Biochemist: A tryptophan in a loop stands out at this site on a putative xylanase/chitin deacetylase from Bacteroidota.

The target sequence is: MRYFKVPAILPKIFQSFWWRLPQEKPTIFLTFDDGPIPELTPFVLETLQKYQAQATFFCVGDNIRKHPSIFKTILQENHQIGNHTYHHLNAWKVGKNEYLEDIQLCQNVMQEKKAENTLFRPPYGKLAYGLRKEIEKKLKIVLWDVLSYDFDPDLDPEVCLQNTIQHAENGSIVVFHDNIKATRNLIYTLPRFLQHFSEKGFQFAKLPSVQTKSACSSL

The starting minibinder, 67 residues long, is: MTPKERLALYLLKRIFKLQEKIKNAKSEEEYERADEEYELAAFDFLYLISTNFTDEEFDEFLRKAVN

Here is the predicted structure of the unmutated complex.
Amino acid sequence: MRYFKVPAILPKIFQSFWWRLPQEKPTIFLTFDDGPIPELTPFVLETLQKYQAQATFFCVGDNIRKHPSIFKTILQENHQIGNHTYHHLNAWKVGKNEYLEDIQLCQNVMQEKKAENTLFRPPYGKLAYGLRKEIEKKLKIVLWDVLSYDFDPDLDPEVCLQNTIQHAENGSIVVFHDNIKATRNLIYTLPRFLQHFSEKGFQFAKLPSVQTKSACSSL
Amino acid sequence: MTPKERLALYLLKRIFKLQEKIKNAKSEEEYERADEEYELAAFDFLYLISTNFTDEEFDEFLRKAVN
Repeated sequence: MRYFKVPAILPKIFQSFWWRLPQEKPTIFLTFDDGPIPELTPFVLETLQKYQAQATFFCVGDNIRKHPSIFKTILQENHQIGNHTYHHLNAWKVGKNEYLEDIQLCQNVMQEKKAENTLFRPPYGKLAYGLRKEIEKKLKIVLWDVLSYDFDPDLDPEVCLQNTIQHAENGSIVVFHDNIKATRNLIYTLPRFLQHFSEKGFQFAKLPSVQTKSACSSL
Repeated sequence: MTPKERLALYLLKRIFKLQEKIKNAKSEEEYERADEEYELAAFDFLYLISTNFTDEEFDEFLRKAVN
């Protein structure tokens, strides 16, 4: 069984993370993990533009290094960014220091590209003891309300679409992947998802940045 | 309830109790102690669910725990 909608108990346990951000106006927060990649990220950007949509891209640092012009386009088109580690690490398979160093390496690549970032999503949605507090010193941890499972090659694209639209609602943080494994399902689902909610009067917004003390030190 | 469901329920109740302790902490020391215990319980719950429950078993556990 796939959990397209996050079990309600998890936000109650982890209240400091973002799962949903309810809005006065009907709003979906689209997010894309694992990019940028030339095979798929340009398609996502073009498709978003057709619907005057903005989104949040949780980028792998190594992909930013490999594809800096695509990363620059994400910024130029006024999308939000987030840190997804440099090497897409699984927090359950590496030590705490290695994980935190990989997060910082991704931040450094973003800084080199003149991008200030305040958001983090752990690859696989996995964190381990001792990481939360260290990460939250600098970054907001973002999870999700709805997971599309677009990366699953055994998932029928129509099932991907229908479950994603069935569970998304005002304030939902929705996860897609600009990852080669998701190509078939993402190409099918993303335009149809955007059309469905656009016809229902929803807007598609990027996640807000977390305001830092250094930016507002006089307040 | 199965033994793993009882352990999961115990951890869940402990997490919520510790969240209340954090909210009502009267000192920095009390806050830090409760926050550390909370983090241990929260991640122990995640590991238990991830390693010892199928998705169907977890869904059934949630239905039982909510009443």

Structural biologist: All the structures and binding outcomes we discuss are computed, and none is measured. Each step makes swaps in the binder, starting from the best design so far, and is judged against that design.

Biochemist: The first step is Q19L+D35Q+Y38L. Binder Gln19, in helix 1, hydrogen-bonds to the backbone of target Lys12 and Ile13. In helix 2, Asp35 forms salt bridges with target Arg132 and Lys133, and Tyr38 bonds to Ile13's backbone. What happens?

Structural biologist: The variant ranks far lower and cannot be placed reliably on the target. Losing those polar bonds may be why, though no single swap can be blamed.

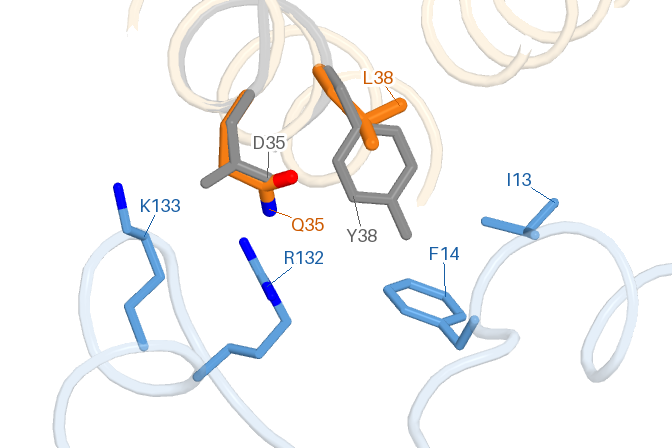
D35Q and Y38L, overlaid on the earlier pose near target Ile13, Phe14, Arg132 and Lys133, with old side chains gray, new ones orange and target residues blue. Dashes in these pictures mark polar contacts in a single prediction; the description keeps to bonds found in a majority of the models.

Biochemist: What about E39D? That helix 2 glutamate lies against target Tyr129 and pairs with Arg132.

Structural biologist: It is predicted to be highly advantageous and is carried forward. Asp39 keeps both contacts and adds a hydrogen bond to the backbone of target Gly130. Binder Glu36 now rests on target Tyr129, and binder Phe43 on Arg132, so the shorter acid probably lets the helix sit closer.

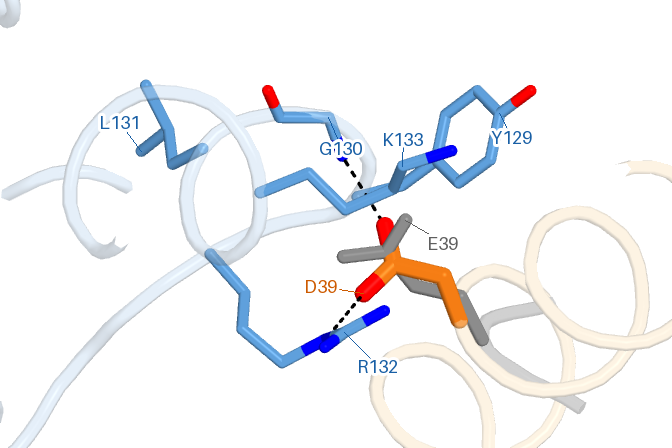
E39D with target Tyr129, Gly130 and Arg132.

Biochemist: In L12V+F43W+L62I, binder Leu12 starts out touching target Ile9 and Ile13, and Leu62, in helix 3, touches Ile9. Binder Phe43 nestles among target Phe14, Leu127, Ala128, Tyr129 and Arg132.

Structural biologist: This ranks lower. Ile62 holds its contact, but Val12 has no lasting partner and Trp43 loses target Phe14 and Arg132. Either loss might contribute.

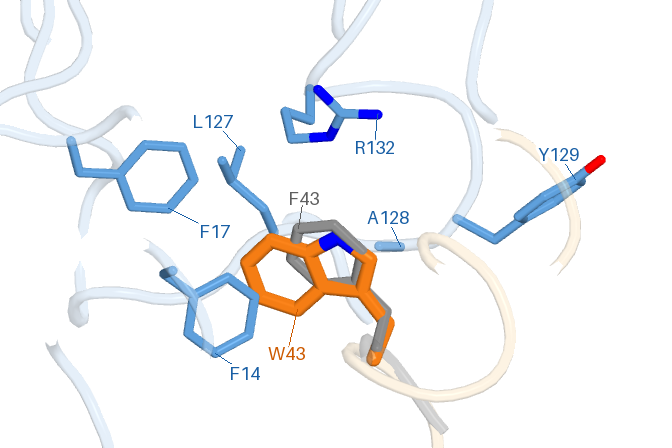
F43W with target Phe14, Leu127, Tyr129 and Arg132.

Biochemist: And Y38M+A42F+F45Y, all in helix 2? Tyr38 meets target Ile13 and Arg132, Ala42 meets Phe14, and Phe45 meets Ile13.

Structural biologist: The modelled interface deteriorates sharply, leaving no trustworthy arrangement of the pair. Methionine lacks tyrosine's hydroxyl, and a ring at 42 may crowd the target, but these effects aren't separated.

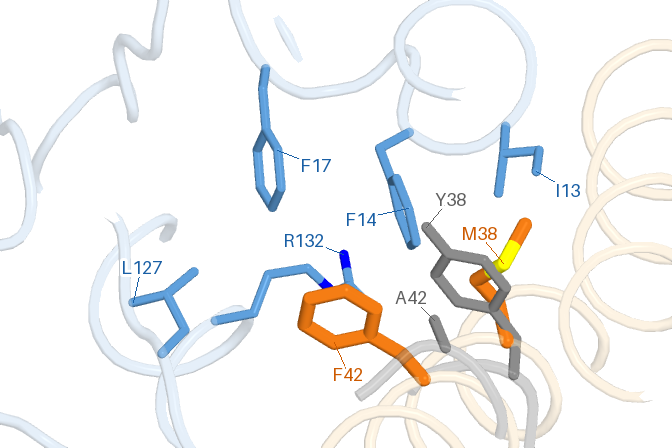
A42F and Y38M with target Ile13, Phe14 and Arg132.

Biochemist: How does L12I fare, where the binder's leucine contacts target Ile9 and Ile13?

Structural biologist: It is predicted to be tolerated, with no real gain, so leucine stays. Ile12 makes no consistent contact, which suggests that this packing is dispensable.

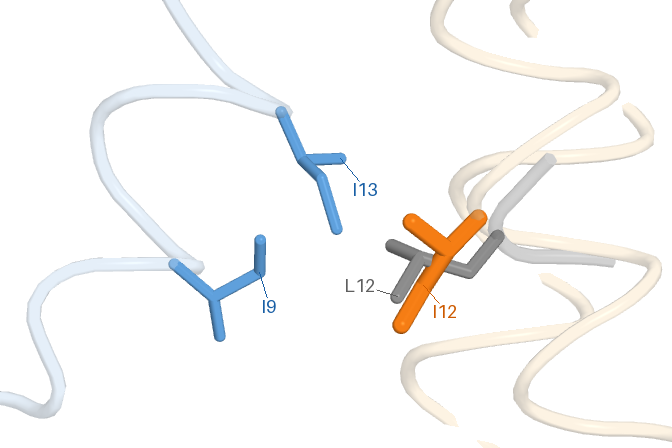
L12I with target Ile9 and Ile13.

Biochemist: What does A42L do alone, replacing the alanine against target Phe14?

Structural biologist: It ranks far lower, and no convincing binding position emerges. Together with the phenylalanine variant, that suggests there is room here only for a small side chain.

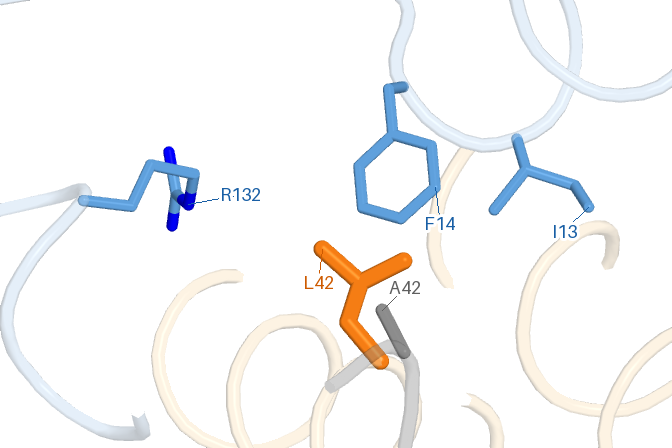
A42L with target Ile13, Phe14 and Arg132.

Biochemist: Next is F16Y+D35T+Y47H. Binder Phe16 leans on target Ile9 and Lys12, Asp35 pairs with Arg132 and Lys133, and Tyr47 lies on that target tryptophan, Trp92.

Structural biologist: The combination is predicted to be severely damaging. His47 still reaches Trp92, but Tyr16 and Thr35 only graze the target, and binder Asp39 loses its bond to Gly130. Removing an acid beside basic residues is one plausible cause.

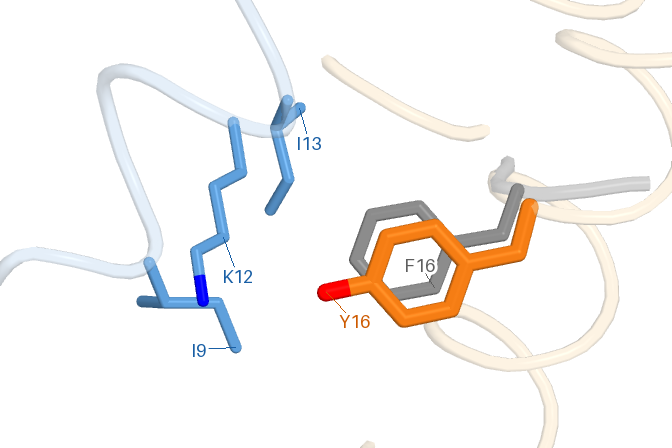
F16Y with target Ile9, Lys12 and Ile13.

Biochemist: And E56D, at a helix 3 glutamate that just brushes target Met1?

Structural biologist: The ranking is essentially unchanged, and the swap isn't kept. Asp56 is equally peripheral, which probably explains it, although binder Phe58 slips off target Tyr3.

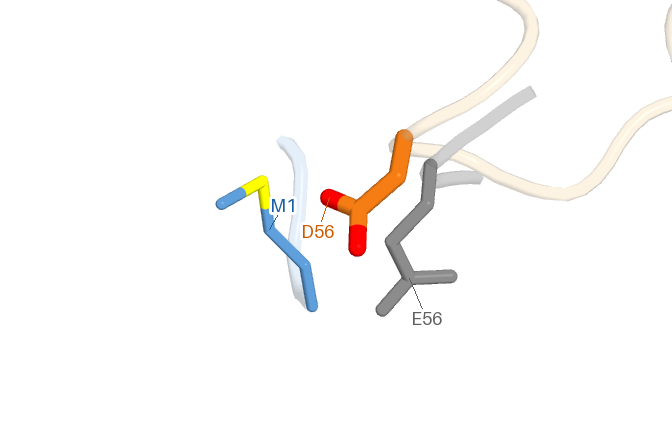
E56D with target Met1.

Biochemist: Q19V replaces the glutamine bonded to the backbone of target Lys12 and Ile13. What follows?

Structural biologist: The modelled interface deteriorates greatly. Val19 merely skims target Gln15, and binder Leu46 leaves target Trp92. Valine's side chain cannot hydrogen-bond, so the glutamine likely anchors this stretch.

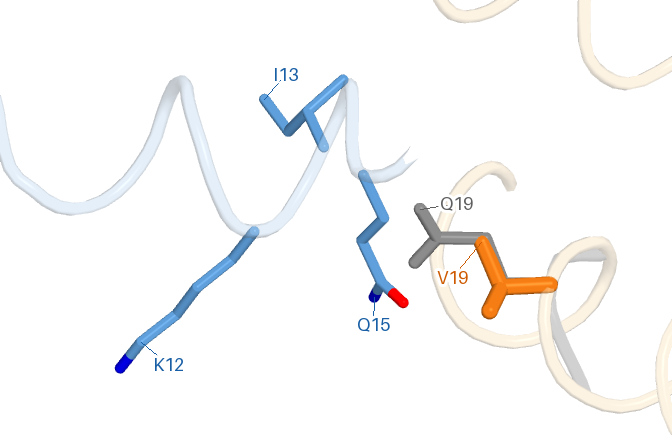
Q19V with target Lys12, Ile13 and Gln15.

Biochemist: What of F43L, at the ring touching target Phe14, Leu127, Ala128, Tyr129 and Arg132?

Structural biologist: That ranks much lower. Leu43 no longer reaches Phe14 or Arg132, while binder Glu36 and Leu46 lose their packing against target Tyr129 and Trp92, respectively. Helix 2 may be seated differently.

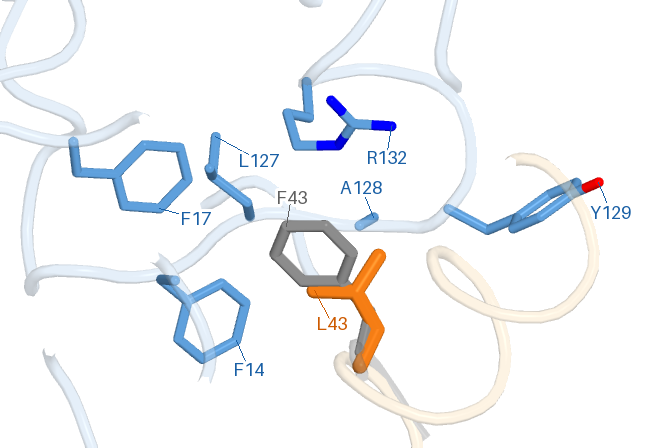
F43L with target Phe14, Leu127, Tyr129 and Arg132.

Biochemist: Then comes K21Q+E36D+S50M. Binder Lys21 has no regular partner, Glu36 hydrogen-bonds to and rests on target Tyr129, and Ser50 touches Trp92.

Structural biologist: The modelled interface improves, making this the best design so far. Asp36 forms a salt bridge with target Lys133, Met50 spans target Trp92 and Lys126, and Gln21 remains unengaged. The charge pair and the longer, nonpolar methionine could both help, but neither is tried alone.

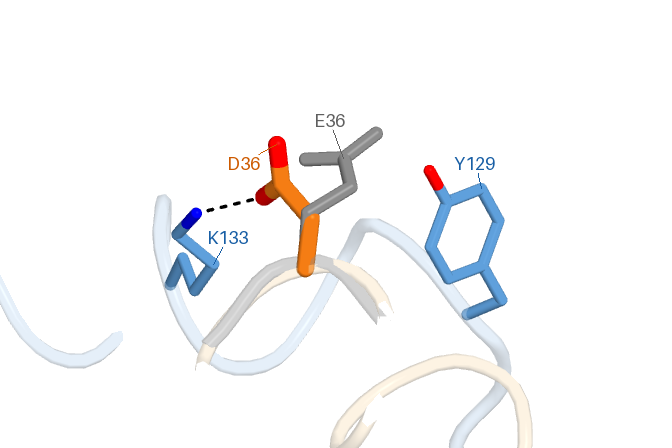
E36D with target Tyr129 and Lys133.

Biochemist: How about Q19W+L40Y+E56M? Binder Gln19 has its bonds to the target backbone, Leu40 sits against target Tyr129, and Glu56 hardly reaches Met1.

Structural biologist: Together they are predicted to be very damaging. Trp19 bonds to target Ile13 and contacts Gln15, but gives up Lys12. Tyr40 adds a hydrogen bond to Tyr129, and Met56 has no stable contact. Replacing the glutamine is again a suspect, though it isn't isolated here.

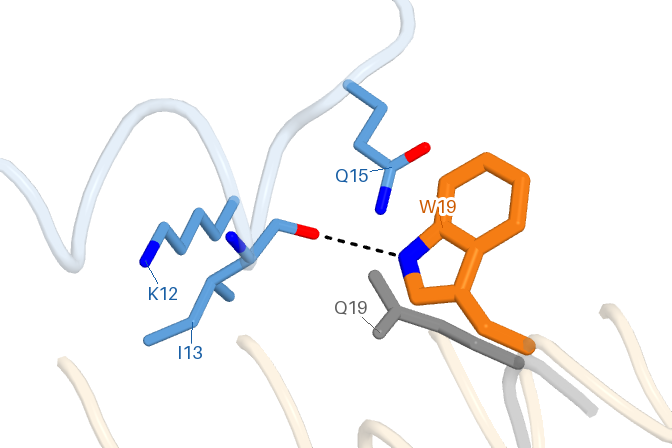
Q19W with target Lys12, Ile13 and Gln15.

Biochemist: F43Q puts an amide in place of the ring between target Phe14 and the stretch from Leu127 to Arg132. Where does it rank?

Structural biologist: About level, so phenylalanine remains. Gln43 touches target Leu127, Ala128 and Tyr129, just as leucine did in an earlier background. These contacts don't explain why glutamine is tolerated and leucine isn't.

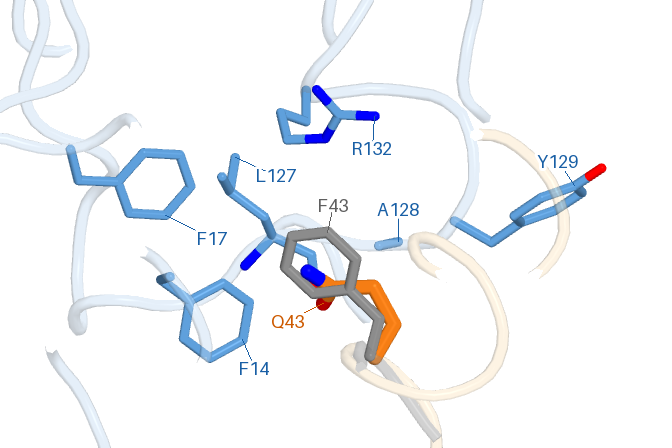
F43Q with target Phe14, Leu127, Ala128 and Tyr129.

Biochemist: Consider F16Y+E32D+Y47G. Binder Phe16 contacts target Ile9 and Lys12, Glu32 pairs with Lys133, and Tyr47 covers Trp92.

Structural biologist: This variant ranks far lower. Tyr16 shifts to target Ile13, Asp32 scarcely meets Lys133, and Gly47 loses Trp92, as does binder Thr51. A shortened acid and a missing ring may both be costly, and the added hydroxyl at 16 cannot be excluded.

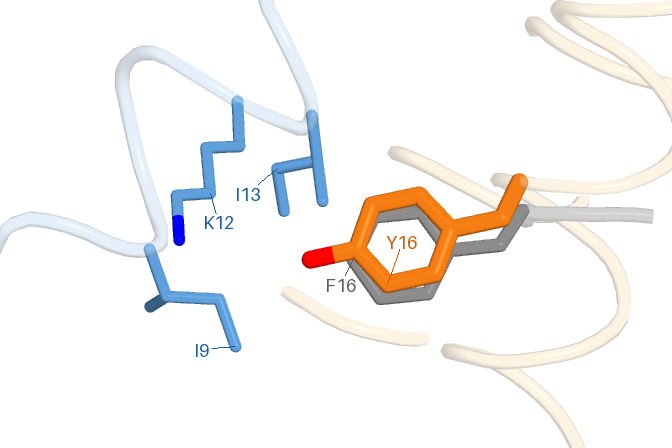
F16Y with target Ile9, Lys12 and Ile13.

Biochemist: And D55S? This helix 3 aspartate lies against target Met1 and Tyr3, with its backbone hydrogen-bonded to Tyr3.

Structural biologist: It ranks higher and is kept. Ser55 retains the Tyr3 contacts and bonds to the backbone of target Arg2. Binder Phe58 gains target Met1 and Ile9, though binder Phe16 loses Lys12. A small hydroxyl side chain may fit the target's N-terminus more closely.

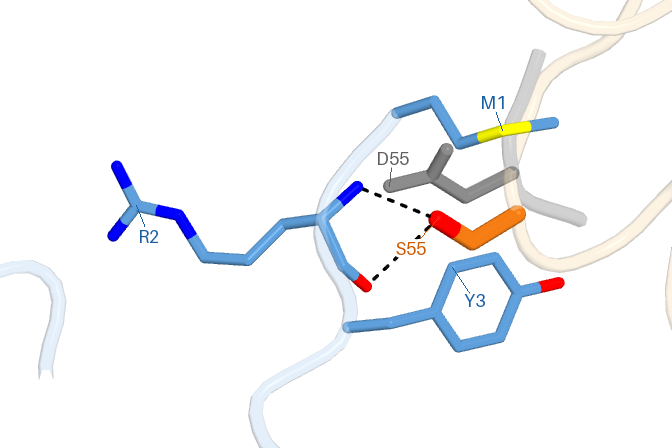
D55S with target Met1, Arg2 and Tyr3.

Biochemist: Which design is best overall?

Structural biologist: The one carrying K21Q+E36D+E39D+S50M+D55S, which ranks far higher than the start and has a confidently predicted interface.

Its sequence is: MTPKERLALYLLKRIFKLQEQIKNAKSEEEYERADDEYDLAAFDFLYLIMTNFTSEEFDEFLRKAVN

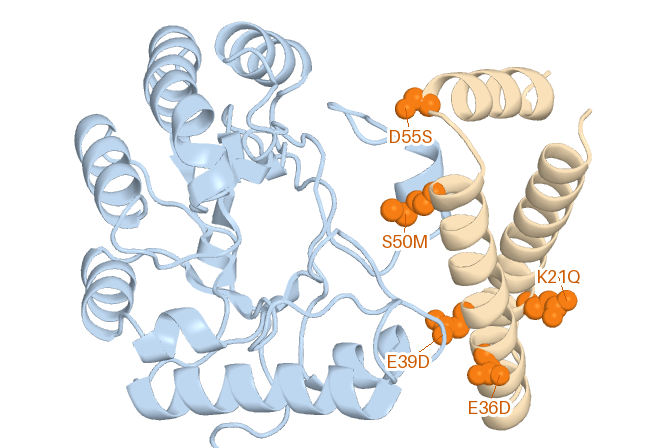
The whole final complex, with the target pale blue, the binder pale orange and side chains that differ from the start as orange spheres.

Biochemist: So what does this target want from a binder?

Structural biologist: The predictions favor acids at binder positions 32, 35, 36 and 39, facing target Arg132 and Lys133, with the clearest case for aspartate at 39. They also favor hydrogen bonds to the target backbone from Gln19, Ser55 and probably Tyr38.

Nonpolar binder side chains cover target Ile9, Ile13 and Phe14, while Tyr47 and Met50 meet target Trp92, although the evidence for that pair comes only from combined swaps. Position 43 accepts phenylalanine or glutamine. The predictions argue against leucine there, against anything bulky at 42, and against trading Gln19 for a hydrophobic residue.